# Designing a minibinder against a Bacillus polyketide cyclase

Our target was a polyketide cyclase from Bacillus: MWKYEYTAISDAAPEEIWKYYQHPESWKQWDAGITSASLKGPFQNETEGALLLRGNTVPFWLEHVEKHQSFSVISHLPNTNVKMEFYHVLQKRQEGLNITHGVVLEGAEAKKWGEKIGQELSKDIPESVNCLVRLCKGMLK

We started from this minibinder: MTLREVLEHYRGDLDDIRARVERERAGEDPDDIASAIISEMLRLLRRKQPPKGPWEAIALAGLVVELVNQ

Predicted structure:
């Protein structure tokens, strides 16, 4: 197993962050590398979807969907048999809302692939979370 | 430009990295050599066209792995 996560703190309510999570067409607003994202059904466990990333289509499905609390995008590390989970967790704390985004690689070769390319896979997560925090501040007015 | 077009645009530099690493690490475990090549190619591509987010970085990594395993 190989894992990385980053947490930012926001004054936003969980419901405000959730509006971005549950509408895949909005993911590109905080993950600018996404050309488009779509789902083949409602925002719930096992619903399949696709990401378009500058000419590349990556299929995924959702898991761990708990309204206003969490969701995960499950796929495979491209051209490998390594399962990849991008998880998103919201936790109310005394100091504000903790927004955690992370990536987990699982499977027999997950540690090997994490050591090879994990830093490159995770390097852009902090800015994407910080961008989402800034978007929600603008939405709160 | 698509990610595949980015790889093609820098193909000469990527080929140079492969040739140099294979020469410098001749005799080492093939998996270790491949890992070093992948890592250096990803570092070059990030310097030339930084990914705009985590998913693009993942897609680019996949294409480099594909290239090295050919």
């Amino acid at each position: 197993m190989w894992k990385y996560e980053y947490t930012a703190i926001s004054d936003a309510a969980p419901e405000e962050i959730w509006k971005y999570y549950q509408h895949p067409e909005s993911w590109k607003q905080w993950d600018a590398g996404i050309t488009s994202a779509s789902l083949k059904g409602p925002f719930q466990n096992e619903t399949e979807g696709a990401l378009l990333l500058r000419g590349n289509t990556v299929p995924f499905w959702l898991e761990h969907v708990e309204k206003h609390q969490s969701f995960s995008v499950i796929s495979h590390l491209p051209n490998t048999n390594v399962k990849m989970e991008f998880y998103h967790v919201l936790q109310k704390r005394q100091e504000g809302l903790n927004i955690t985004h992370g990536v987990v690689l699982e499977g027999a070769e997950a540690k090997k692939w994490g050591e090879k390319i994990g830093q490159e896979l995770s390097k852009d997560i902090p800015e994407s979370v910080n961008c989402l925090v800034r978007l929600c501040k603008g939405m709160l007015k | 430009m698509t990610l595949r077009e980015v790889l093609e645009h820098y193909r000469g530099d990527l080929d140079d990295i492969r040739a140099r690493v294979e020469r410098e690490r001749a005799g080492e475990d093939p998996d270790d050599i491949a890992s070093a090549i992948i890592s250096e190619m990803l570092r070059l591509l990030r310097r030339k066209q930084p990914p705009k987010g985590p998913w693009e970085a993942i897609a680019l990594a996949g294409l480099v792995v594909e290239l090295v395993n050919q």

Every structure and every change in binding you'll meet here was computed by a model, and none was measured.

## 1. E66M

We began in the binder's third helix with E66M, at a glutamate that rested against target N79. Relative to the starting design, our first baseline, predicted affinity was lowered, so the swap was dropped. Methionine still touched N79, but binder G62 lost its backbone hydrogen bond to that residue, and binder I58 lost target P78. Those neighboring losses probably accounted for the cost.

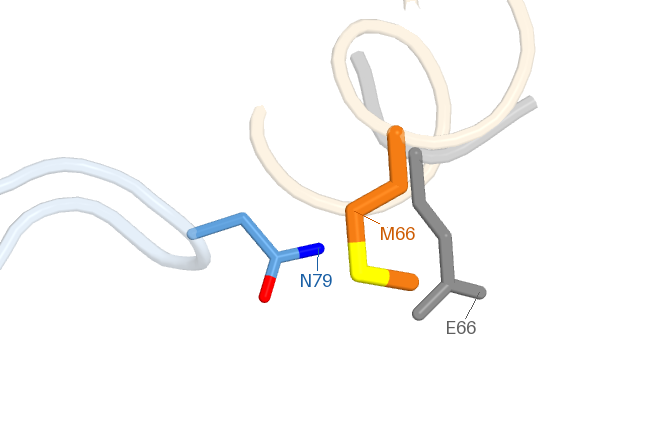
E66M beside target N79, with the old side chain gray, the new one orange and target residues blue. Throughout, dashed lines are the polar contacts of just the one model drawn; a bond that most other predictions lack is treated as absent in the text.

## 2. R4S

Next came R4S, in the first helix, where arginine only grazed target N56. The swap was predicted to be unfavorable for binding. Serine made no lasting contact with the target, although losing so faint a touch hardly explained the result.

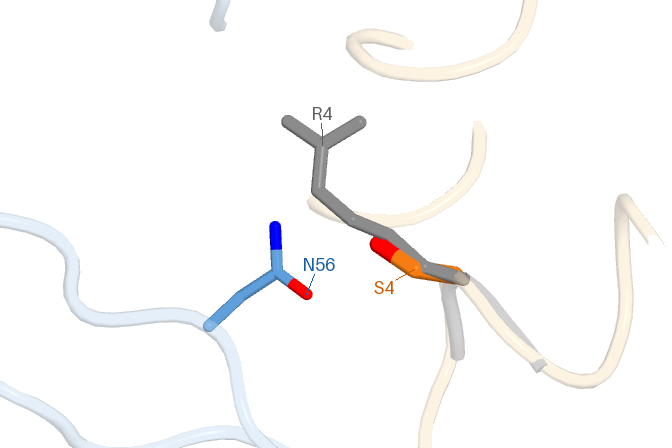
R4S shown with target N56.

## 3. P54R

P54R replaced a third-helix proline that lay against target D31, F86, D124, I125 and S128. If tested, the model said, this mutant should come out ahead, and it became the baseline.

Arginine formed salt bridges with target D31 and D124, added a backbone hydrogen bond to D124, and lay along F86, L121 and I125. A polar residue plausibly suited those acids better than proline, which cannot donate a hydrogen bond.

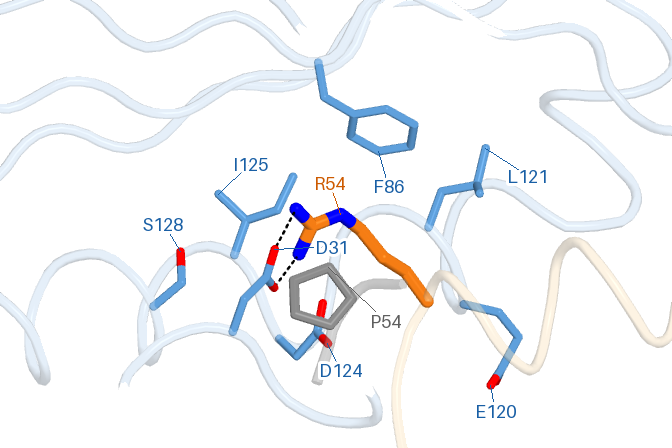
P54R among target D31, F86, L121, D124 and I125.

## 4. P50K

P50K changed a binder loop proline that brushed the target's R54. The takeaway was that predicted binding held steady, and proline stayed. The lysine sat near target K123, a like charge, and apparently offered nothing useful.

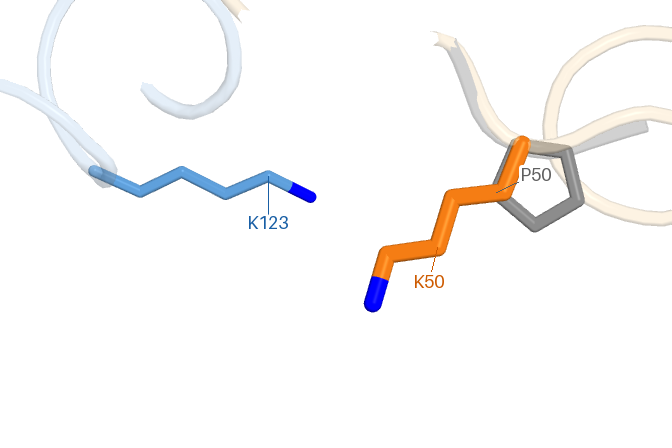
P50K shown with target K123.

## 5. S39I

In the second helix, S39I replaced a serine that hydrogen-bonded to target K116. This form performed far worse than the baseline in the predictions. Isoleucine touched K116 but could not keep that bond, and binder S35 and R46 lost backbone hydrogen bonds involving the same lysine. A small polar network seemed to have come apart.

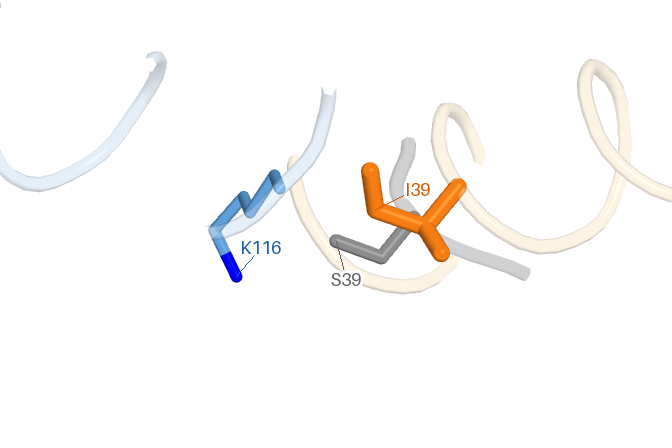
S39I beside target K116.

## 6. I58E

Now consider I58E, at a third-helix isoleucine nestled among target L77, P78, M84, F86 and L121. Computed affinity fell below the baseline. Glutamate hydrogen-bonded to target S75 but kept only M84 of its old partners, and binder R54 lost its hold on target D124. Putting a charge in such an oily pocket was probably expensive.

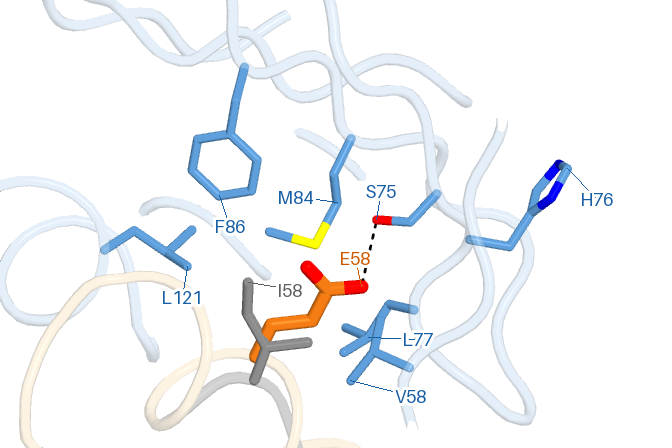
I58E with target S75, L77, M84, F86 and L121.

## 7. A61M

One turn along, A61M enlarged an alanine that touched target W113 and I117. The model found this strongly unfavorable for binding. Methionine kept both contacts and reached target L77, while binder R46 lost its bond to the backbone of target K116. Crowding was a possible cause, but the contacts did not account for so large a drop.

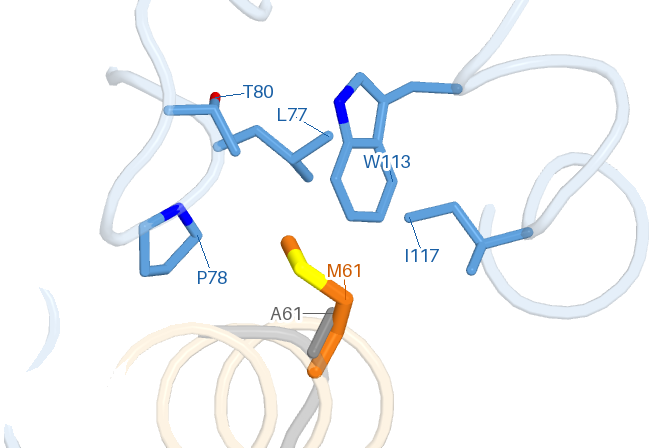
A61M among target L77, W113 and I117.

## 8. R54Q

R54Q took us back to the binder arginine that bridged target D31 and D124. In a test, this mutant would be expected to finish level with the baseline, so arginine stayed. Glutamine hydrogen-bonded to target D31 and still lay against F86 and L121, suggesting that the salt bridges were dispensable.

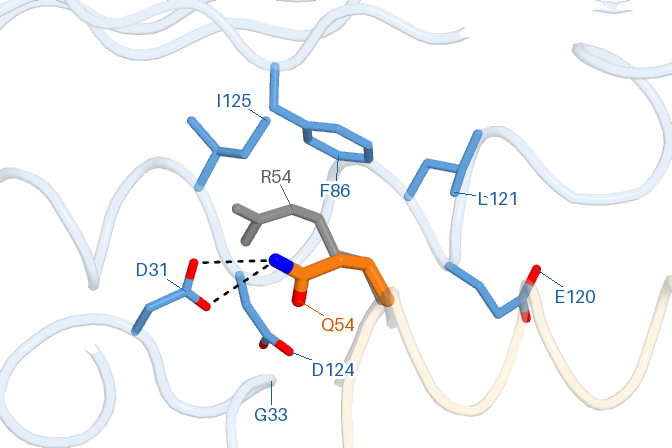
R54Q with target D31, F86, L121 and D124.

## 9. R4S

R4S came up again, now on the baseline carrying P54R, with binder R4 still skimming target N56. This time predicted binding held steady, and the swap was not kept. Serine skimmed N56 too. The contacts gave no clear reason why the same swap had cost something earlier.

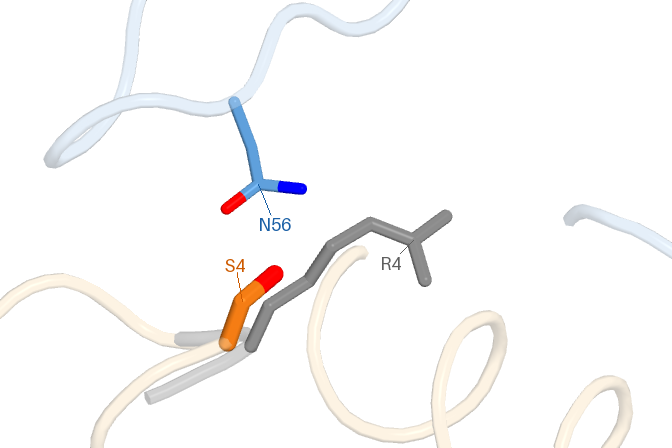
R4S near target N56.

## 10. G62N

G62N put a side chain on the third-helix glycine whose backbone hydrogen-bonded to target N79. Against the target, the modelled mutant performed far worse than the baseline. Asparagine leaned on target P78, the N79 bond vanished, and binder I58 lost target L77 and P78. Glycine may have allowed a close approach to this target loop.

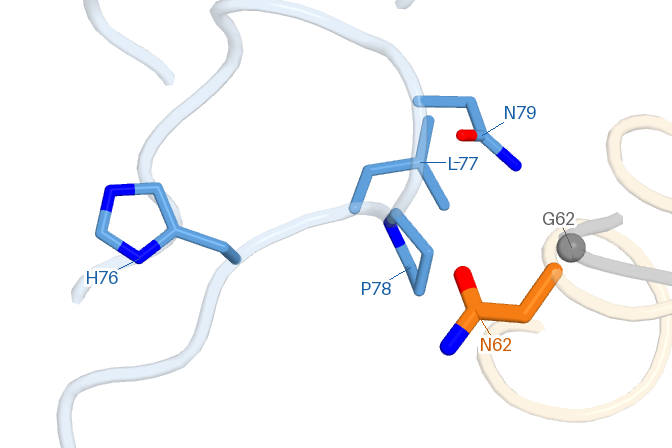
G62N beside target L77, P78 and N79.

## 11. S39D

Consider S39D, again at the serine that hydrogen-bonded to target K116. Predicted affinity was raised, and this swap joined P54R in the baseline.

Aspartate made a salt bridge with K116, and binder R46 gained another with target E120. A few nonpolar contacts at binder W55 and I58 slipped away, but the better charge pairing seemingly outweighed them.

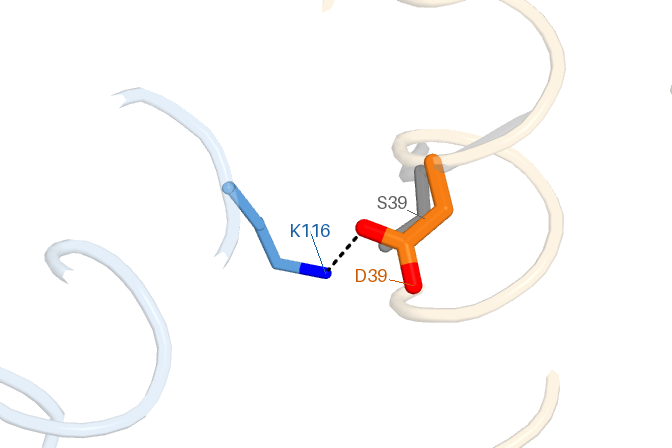
S39D beside target K116.

## 12. G62I

G62I placed a branched, nonpolar residue at the glycine bonded to target N79. It was computed to be unfavorable for binding. Isoleucine touched target L77 and P78, but the N79 bond disappeared again, and binder A61 and V65 lost target W113 and N79, respectively. The new packing apparently could not replace the old fit.

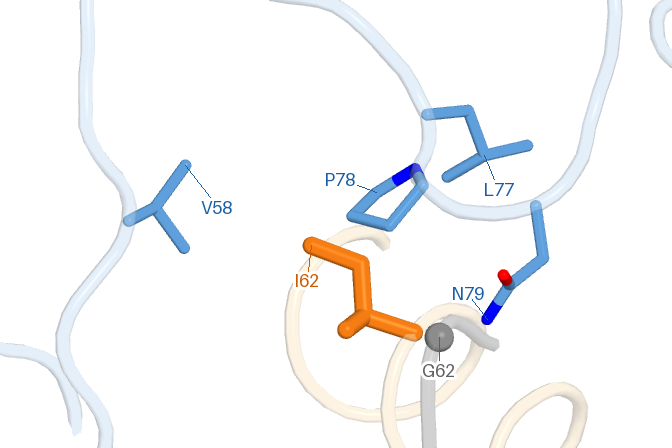
G62I with target L77, P78 and N79.

## 13. L42R

In the second helix, L42R replaced a leucine that only brushed target W113 and K116. Were it tested, we would expect it to trail the baseline. Arginine bridged to target E120, touched I117 and hydrogen-bonded to the backbone of K116. However, binder R46 lost its own bond to that backbone, and binder R54 loosened on target D124. The newcomer may have competed with contacts already in place.

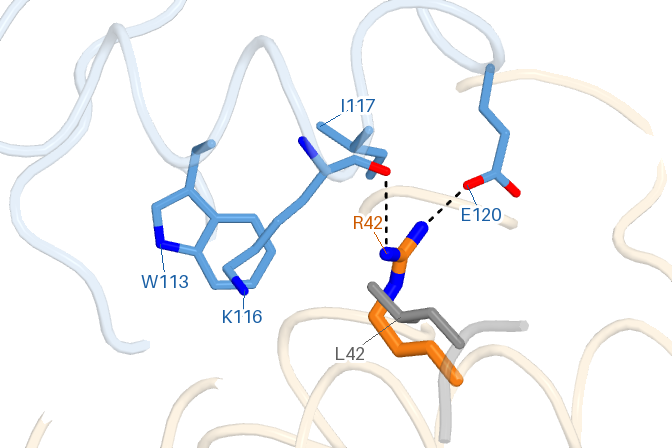
L42R among target W113, K116, I117 and E120.

## 14. R54S

R54S sharply shortened the binder arginine that paired with target D31 and D124. The model's takeaway was that binding held steady, so arginine remained. Serine touched target F86 and hydrogen-bonded to D124 through both side chain and backbone. With glutamine also tolerated, the earlier gain probably came from trading proline for a hydrogen-bond donor, charged or not.

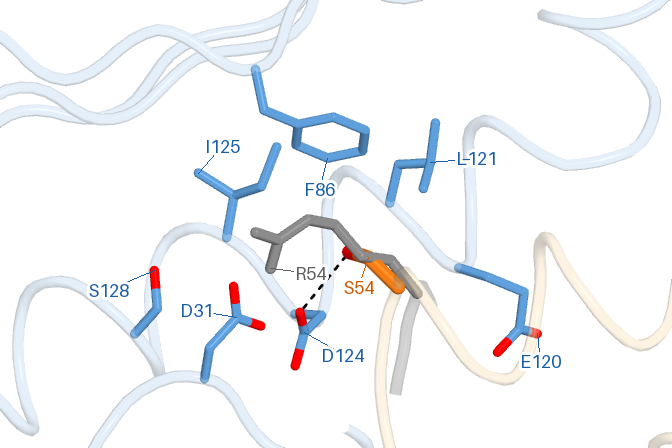
R54S with target D31, F86 and D124.

## 15. G62S

G62S gave just a small side chain to the glycine that held target N79. This form performed worse than the baseline in the model. Serine touched target P78 and lost the N79 bond, as asparagine and isoleucine had. Even a modest side chain seemed to disturb the fit against that loop.

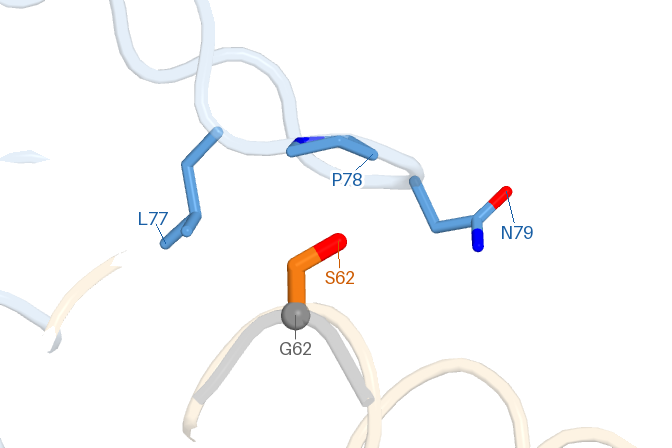
G62S beside target L77, P78 and N79.

## 16. D39M

Now take D39M, at the aspartate paired with target K116. Predicted affinity dropped far below the baseline. Methionine merely rested on the lysine, binder S35 and R46 lost backbone hydrogen bonds involving it, and R46 also lost its bridge to target E120. As with isoleucine, a nonpolar residue here appeared to unravel the surrounding network.

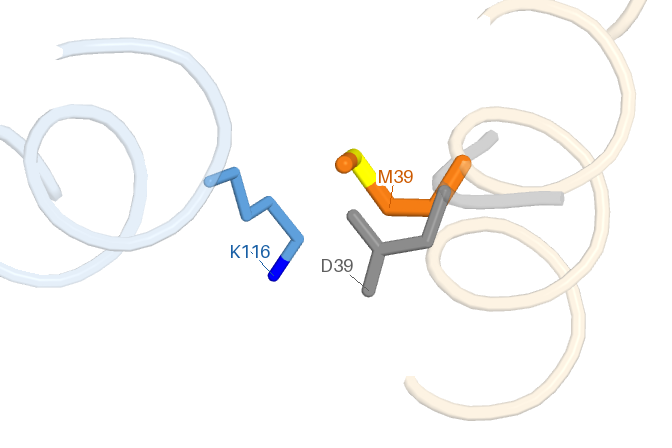
D39M beside target K116.

## 17. L3A

L3A trimmed a first-helix leucine that lay against target R54 and N56 and shared a backbone-to-backbone hydrogen bond with that arginine. The swap was unfavorable for predicted binding. Alanine kept only a faint touch on N56, so leucine's bulk had probably helped hold the backbone in bonding position.

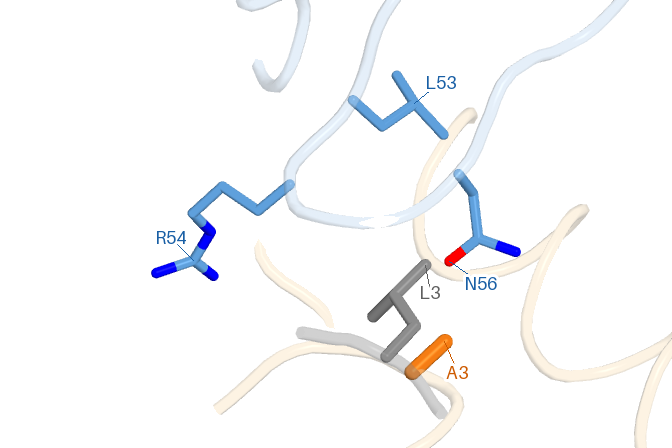
L3A with target L53, R54 and N56.

## 18. G62N

G62N returned, on the baseline that included S39D, where the glycine still bonded to target N79. If tested, it would be expected to come out far behind. Asparagine again met target P78 and gave up the N79 bond, the likely cost common to every swap here. The contacts did not explain why it fared worse than isoleucine.

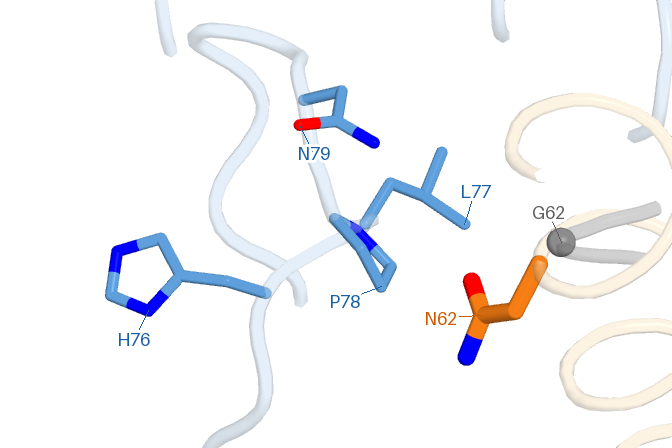
G62N with target H76, L77, P78 and N79.

## What this target wants from a binder

The best design carried P54R and S39D, and its predicted binding was far better than that of the starting design.

Here is its sequence: MTLREVLEHYRGDLDDIRARVERERAGEDPDDIASAIIDEMLRLLRRKQPPKGRWEAIALAGLVVELVNQ

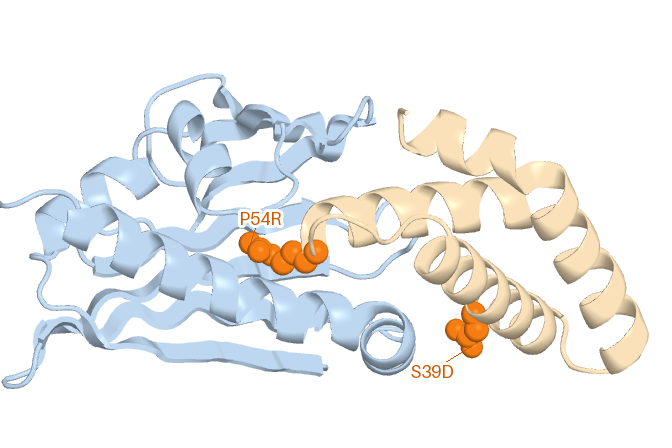
The final complex, with the target pale blue, the binder pale orange, and the side chains from P54R and S39D as orange spheres.

So what did the predictions favor? The binder's third helix carried the nonpolar center of the interface. Binder W55, which was never varied, lay against target I34, L51, L53, V73 and F86, with binder I58 against target M84 and F86. The model preferred a hydrophobic residue at binder position 58, a small one at 61, and glycine at 62 for the bond to target N79. At binder position 54 it favored a polar residue able to reach target D31 or D124, with glutamine and serine each matching arginine.

In the second helix, it favored aspartate at 39, facing target K116 and flanked by the polar contacts of binder S35 and R46. In the first, it favored leucine at 3, against target R54 and N56.

The predictions argued against proline at binder position 54, nonpolar residues at 39, an acid at 58, added bulk at 61 or 62, and trimming the leucine at 3. They also disfavored arginine at 42 and methionine at 66, each of which touched the target while its neighbors lost their hydrogen bonds.